Biochemist: The target is a Pseudomonadota protein, or possibly one domain of it, annotated as flavodoxin reductase (ferredoxin-NADPH reductase) family 1.

Target sequence: MITEPDGTFITARQFPQMVRFTPSPLHDGLHLTAPDGSSSLVRFTDFTPQDAPTEVWGNHFTARVAPTVINQWLSGFFSRDVQLRWVGRS

Starting nanobody: QVQLQESGGGLVQAGGSLRLSCAASGRNVIMVAAAWFRQTPGKEREFVAAIDLIFGQTLYADSVKGRLTISRGNAKNTVSLQMNVLKPDDTAVYYCAADVATPSDAGEYWGQGTQVTVSS

Folding the sequences together gives this model.
Amino acid sequence: MITEPDGTFITARQFPQMVRFTPSPLHDGLHLTAPDGSSSLVRFTDFTPQDAPTEVWGNHFTARVAPTVINQWLSGFFSRDVQLRWVGRS
Amino acid sequence: QVQLQESGGGLVQAGGSLRLSCAASGRNVIMVAAAWFRQTPGKEREFVAAIDLIFGQTLYADSVKGRLTISRGNAKNTVSLQMNVLKPDDTAVYYCAADVATPSDAGEYWGQGTQVTVSS
């Protein structure tokens, strides 16, 4: 999921072009293709080991944050500071 | 114009199973995230489960872990809630909520709800 740095998830209303990203799941990670054709790969093990406070639809939980290079790449397309976050396995 | 429609509710005996579906209608519609909520009379709406459709992550209320499963549906722009080992306490109206985008319109949408009744 994509969040603001404070952990509030970003809606399609806030960024409608989010749907132009193409996620391709891998057994050990995620491959993302951006609207300009550039891509990034992130493995589940590349996320931070520290849990960060995260909120979705008023529910509070924790998630791990993607590497800075991935978040900077995404932030360029969003024209704002954003983070890719992962809740972890069930 | 985007509309969410829940289906799959009904009457089932305790210990039984139901599969709820939520479909987003509309032209060029993409669900980004979805959630299920439930409400019993006289109580506030309770979170059940959510799914991040970009990364495929799921989140559950503690009260439903291991019995209820949210997943992508078989059809495009559909999510499902598989409900197993149902109890009378699971009796509620179940609502689908979704974060939906189109090229010209995006927002948070809610269905009208589907009744699930679990008899002893």

How does the nanobody sit?

Structural biologist: Numbering sequentially along each chain, its Ala33, Ala35, Phe37, Asp99 and Glu108 surround the target's Trp57. CDR1 reaches target Ala12, Met18 and Val19, while Gln57 in CDR2 hydrogen-bonds to the backbone of target Arg85 and Val87. All structures and changes in binding here are computed, not measured. Each variant is compared with the template, the best design so far.

Biochemist: What do Ile30→Val and Val100→Ile do?

Structural biologist: Predicted affinity holds level, so the template stays. The shorter Val30 still reaches the target's Val19, and position 100 has no lasting target contact with either side chain.

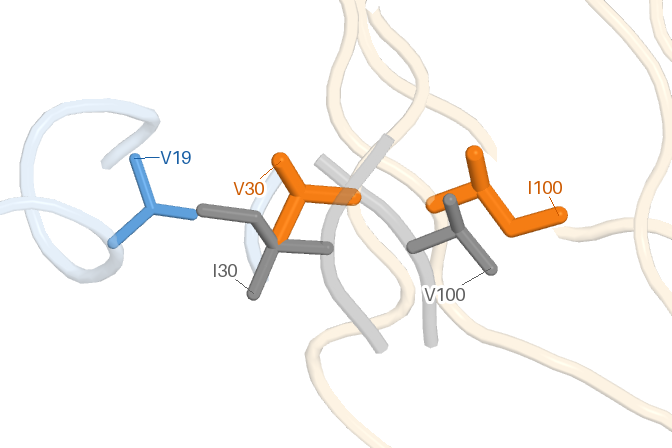
Ile30→Val and Val100→Ile with target Val19; in close-ups, old side chains are gray, new ones orange and target residues blue. Dashes in these pictures mark polar contacts in a single prediction; a bond that most other predictions lack is treated as absent in the text.

Biochemist: And Ala106→Gly with Glu108→Arg?

Structural biologist: Predicted affinity rises sharply, and this becomes the template. Ala106 rests against target Ala12 and Arg13, whereas glycine only grazes Arg13. Glu108 hydrogen-bonds to target Trp57; arginine instead lies along Trp57 and Arg13, despite the latter's like charge. Binder Phe55 also gains target Met18. Arginine's long, flat-ended side chain may suit the indole ring, but neither mutation can be credited alone.

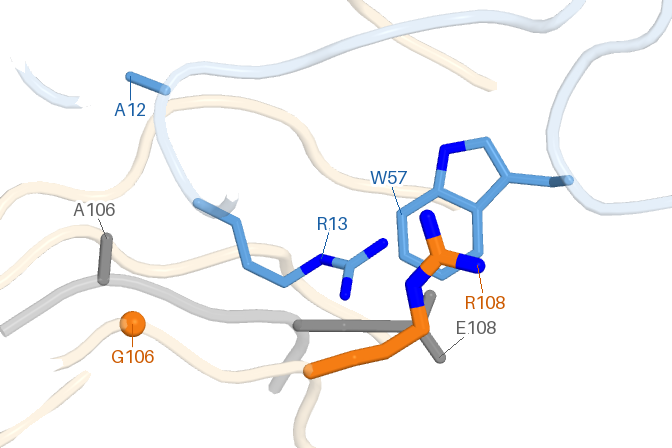
Glu108→Arg and Ala106→Gly with target Ala12, Arg13 and Trp57.

Biochemist: What about Leu59→Trp and Asp99→Trp?

Structural biologist: They are expected to hurt badly and are dropped. In the template, Leu59 nestles against target Val56, Phe61 and Val87, while Asp99 hydrogen-bonds to target Thr11 and forms a salt bridge with Arg13. The variant has no reliable modelled placement. Tryptophan cannot form that salt bridge and may crowd either site.

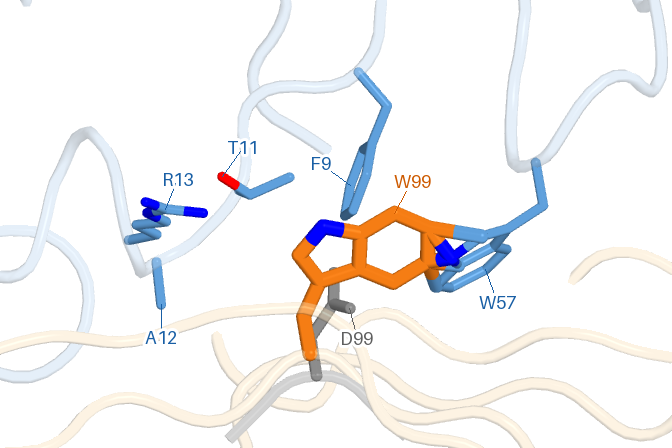
Asp99→Trp with target Thr11, Arg13 and Trp57.

Biochemist: How do Gln57→Glu and Asp99→Arg fare?

Structural biologist: Predicted affinity falls steeply, so both are discarded. No trustworthy complex emerges, leaving only the old contacts to reason from. Glutamate lacks the amide hydrogens glutamine can offer the backbone around target Arg85 and Val87, and Arg99 would put a positive charge where aspartate pairs with target Arg13.

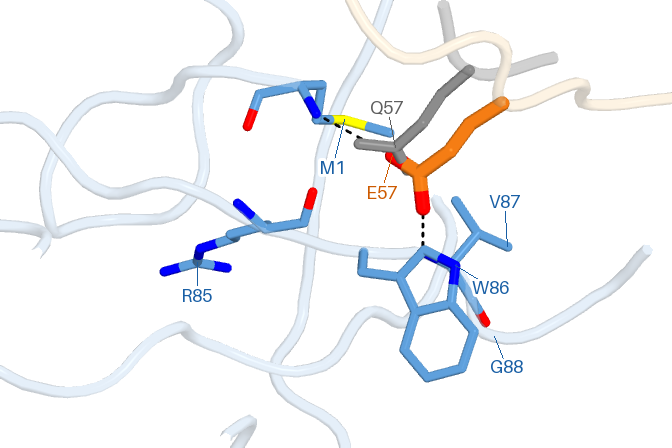
Gln57→Glu with target Arg85, Trp86 and Val87.

Biochemist: Suppose we take Gln57→Tyr and Arg108→Val?

Structural biologist: A large fall in affinity is predicted, and the template stands. The nanobody shifts: Tyr57 meets target Leu30, giving up glutamine's backbone hydrogen bonds and its contact with Trp86. Val108 keeps target Trp57 but loses Arg13. Those hydrogen bonds plausibly help fix the orientation.

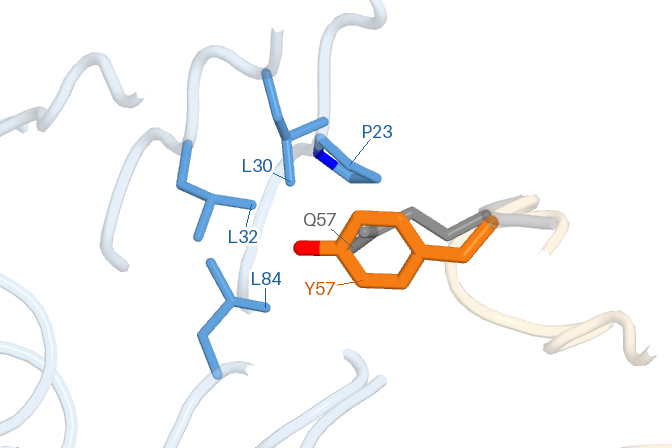
Gln57→Tyr with target Pro23, Leu30, Leu32 and Leu84, the old binder laid onto the new pose.

Biochemist: What happens with Asp99→Tyr and Gly107→Trp?

Structural biologist: This pair is expected to hurt greatly and is left behind. Its position on the target is uncertain. Tyrosine removes the charge partnering target Arg13, and tryptophan adds bulk where glycine just brushes that arginine. Every replacement of Asp99 so far fares poorly, though always with another mutation.

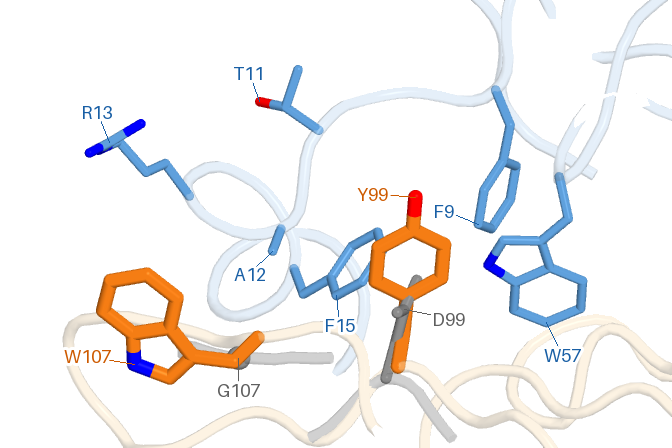
Asp99→Tyr and Gly107→Trp with target Thr11, Arg13 and Trp57.

Biochemist: And Asp52→Gly with Gly107→Ala?

Structural biologist: Predicted affinity drops a long way, so neither is kept. Again the complex cannot be placed dependably. Glycine removes the side chain lying against target Met1 and Phe9. Even alanine might be too large at 107, beside target Arg13, but the two effects cannot be separated.

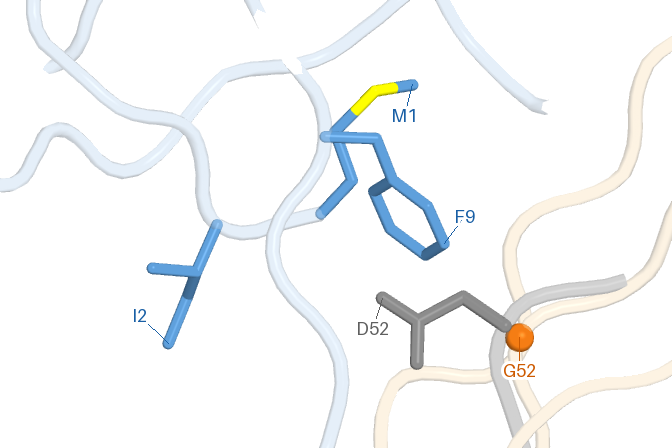
Asp52→Gly with target Met1, Ile2 and Phe9.

Biochemist: What comes of Phe55→Tyr and Arg108→Lys?

Structural biologist: They are expected to hurt severely, and the template is unchanged. There is no credible arrangement to inspect. Phe55 sits among target Ile2, Met18 and Leu32, where a hydroxyl may be costly to bury. Lysine keeps the charge at 108 but lacks arginine's flat guanidinium group, which may matter against target Trp57.

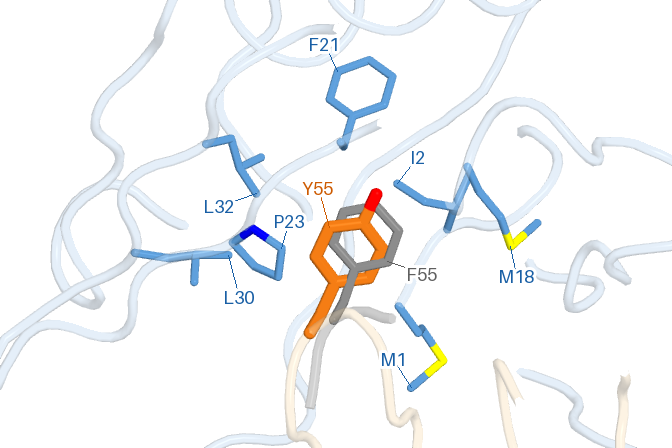
Phe55→Tyr with target Ile2, Met18 and Leu32.

Biochemist: What does Ala33→Asp do alone?

Structural biologist: Predicted affinity plainly falls, and it is not adopted. Aspartate keeps alanine's contact with target Phe9 and adds a hydrogen bond to Trp57. However, binder Asp99 loses its bond to target Thr11, and binder Phe47 leaves target Phe61. A new hydrogen bond need not be a net gain.

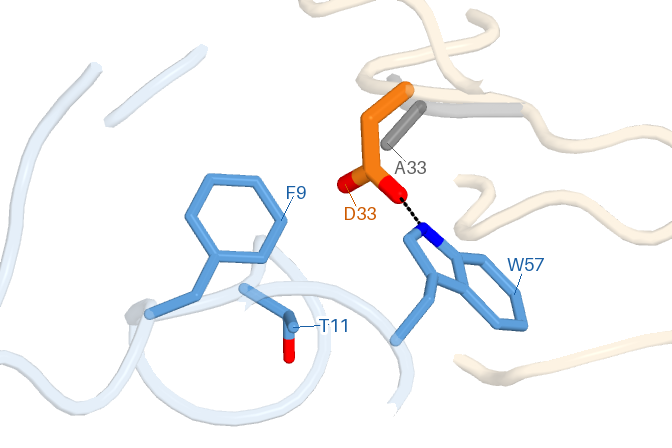
Ala33→Asp with target Phe9, Thr11 and Trp57.

Biochemist: And Ala101→Leu?

Structural biologist: It is expected to help clearly and joins the template. Alanine touches target Ala12, while leucine reaches Pro16 and Val19 in a helical stretch. Covering that nonpolar surface is the likely benefit. Elsewhere, binder Ala33 gains target Thr11, and binder Lys65 hydrogen-bonds to the backbone of target Ser90.

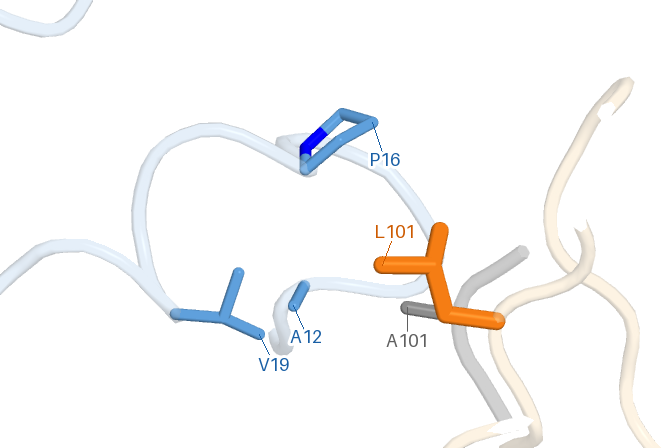
Ala101→Leu with target Ala12, Pro16 and Val19.

Biochemist: How about Ala33→Asp with Thr102→Ser?

Structural biologist: Predicted affinity falls heavily, so the pair is set aside. Asp33 retains target Phe9 but not Thr11, and binder Asp52 loses Phe9. Position 102 makes no persistent target contact before or after.

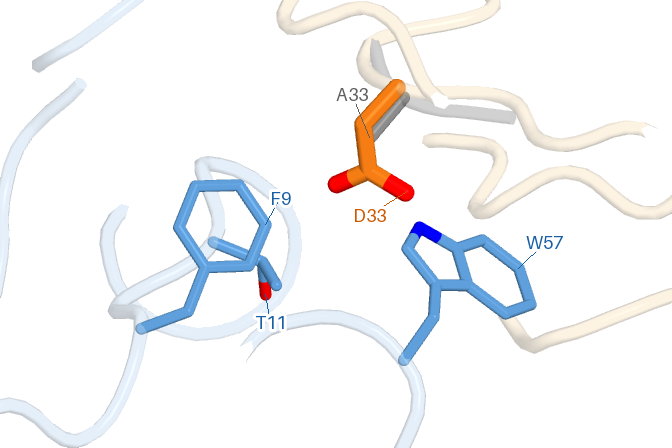
Ala33→Asp with target Phe9, Thr11 and Trp57.

Biochemist: And Ala33→Asp by itself on this template?

Structural biologist: The predicted loss is again large, so alanine stays, and Ser102 is not needed to explain the previous fall. Asp33 keeps target Phe9 and Thr11 and hydrogen-bonds to Trp57, but the Asp99 bond to Thr11 disappears, as does binder Asp52's contact with target Met1.

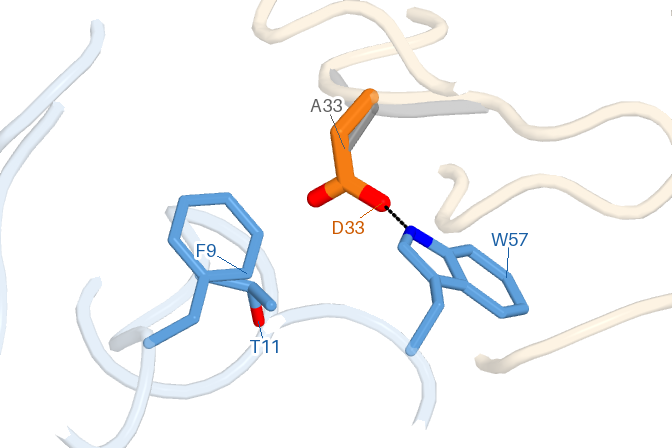
Ala33→Asp with target Phe9, Thr11 and Trp57.

Biochemist: What of Met31→Ile and Gly56→Asn?

Structural biologist: Predicted affinity rises distinctly, making this the template. Neither position holds a contact with the target, before or after. Binder Phe55, next to 56, gains target Met1 and Leu84, while binder Phe47 loses target Trp57. The mutations may adjust the loops, but their own contacts do not explain the gain.

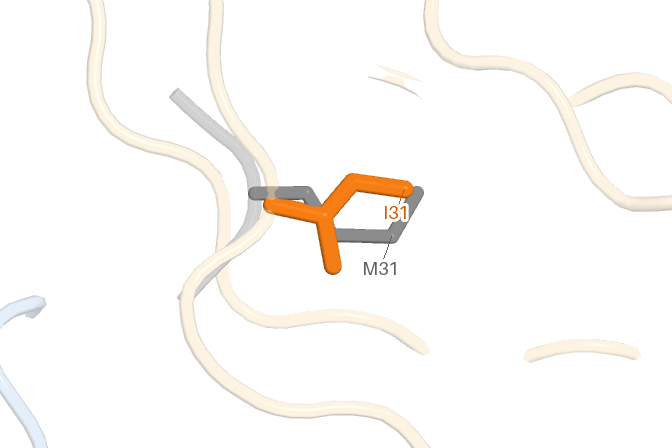
Met31→Ile, with no target residue close enough to be drawn.

Biochemist: How does Ala33→Asp do with Asp105→His?

Structural biologist: Predicted affinity is about unchanged, and the template remains. Asp33 loses target Thr11 and hydrogen-bonds to Trp57; position 105 has no stable target contact either way. Asp99 again loses its bond to Thr11, so that loss cannot by itself account for the earlier falls.

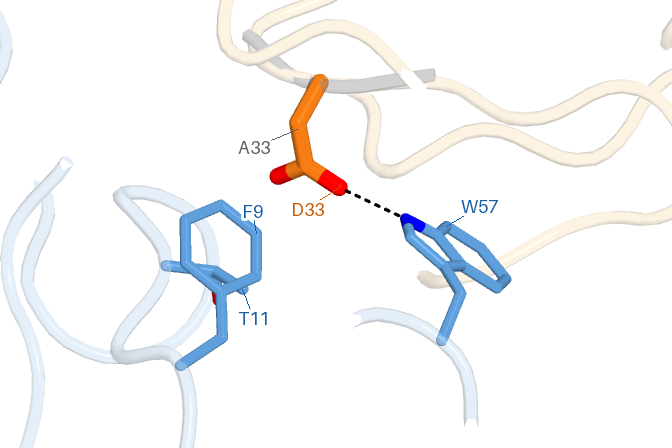
Ala33→Asp with target Phe9, Thr11 and Trp57.

Biochemist: And Ile54→Thr?

Structural biologist: It is expected neither to help nor to hurt, so isoleucine is retained. Isoleucine touches target Met18 and Val19, threonine only Met18. The Val19 contact seems dispensable, perhaps because binder Leu101 also covers that residue.

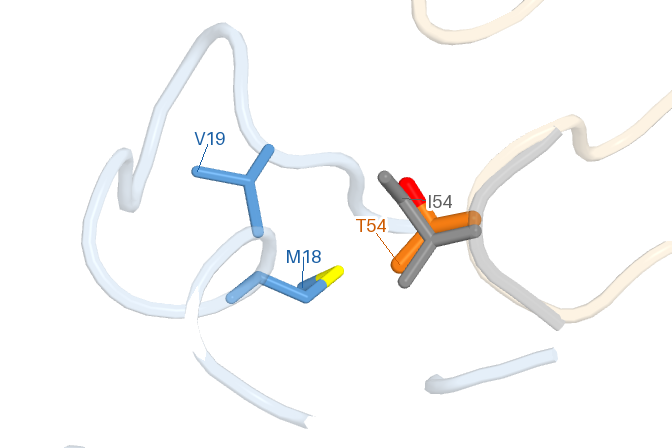
Ile54→Thr with target Met18 and Val19.

Biochemist: What about Ala33→Asp with Pro103→Gly?

Structural biologist: Predicted affinity hardly moves, and neither is carried forward. Asp33 keeps target Phe9 and Thr11 and bonds to Trp57, while Asp99 loses its bond to Thr11. Neither residue at 103 engages the target steadily. The contacts leave unclear why Asp33 is tolerated here; the template or the partner mutation could be responsible.

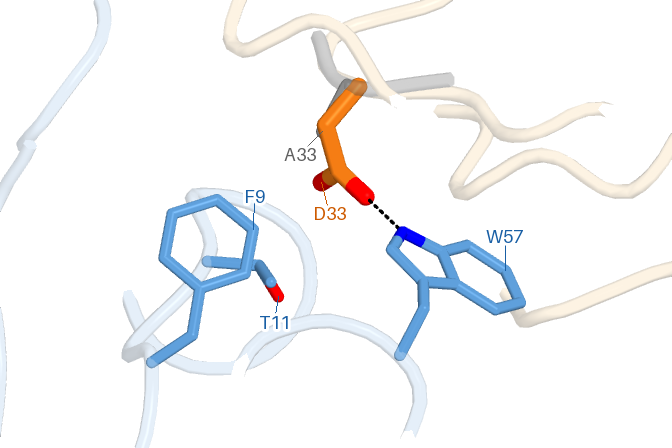
Ala33→Asp with target Phe9, Thr11 and Trp57.

Biochemist: Which design comes out best overall?

Structural biologist: The one carrying Met31→Ile, Gly56→Asn, Ala101→Leu, Ala106→Gly and Glu108→Arg. Its predicted affinity is far above the starting design's, and its interface is modelled with confidence.

Final sequence: QVQLQESGGGLVQAGGSLRLSCAASGRNVIIVAAAWFRQTPGKEREFVAAIDLIFNQTLYADSVKGRLTISRGNAKNTVSLQMNVLKPDDTAVYYCAADVLTPSDGGRYWGQGTQVTVSS

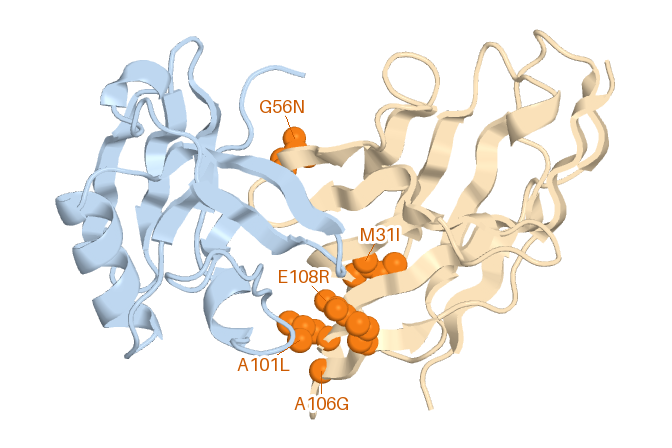
The whole final complex, target pale blue and binder pale orange, with side chains that differ from the start as orange spheres.

Biochemist: So what does this target want from a binder?

Structural biologist: The predictions favor enclosing its Trp57 with the binder's Ala35, Phe37, Ala97 and Arg108, alongside small residues at 106 and 107 and an acidic Asp99 to pair with target Thr11 and Arg13. They favor nonpolar side chains on its greasy patches: Leu101 by Val19, Phe55 among Ile2, Met18 and Leu32, and Leu59 against Val56, Phe61 and Val87. Binder Gln57 supplies an amide for the backbone at target Arg85 and Val87, and Asp52 sits against target Met1 and Phe9.

They disfavor bulky aromatics at binder positions 57, 59, 99 and 107, charge reversal at 99, glycine at 52, and even the mild-looking Tyr55 with Lys108, though all that evidence comes from paired mutations. At 33, alanine is the safer choice, since aspartate is predicted to be neutral at best despite its extra hydrogen bond.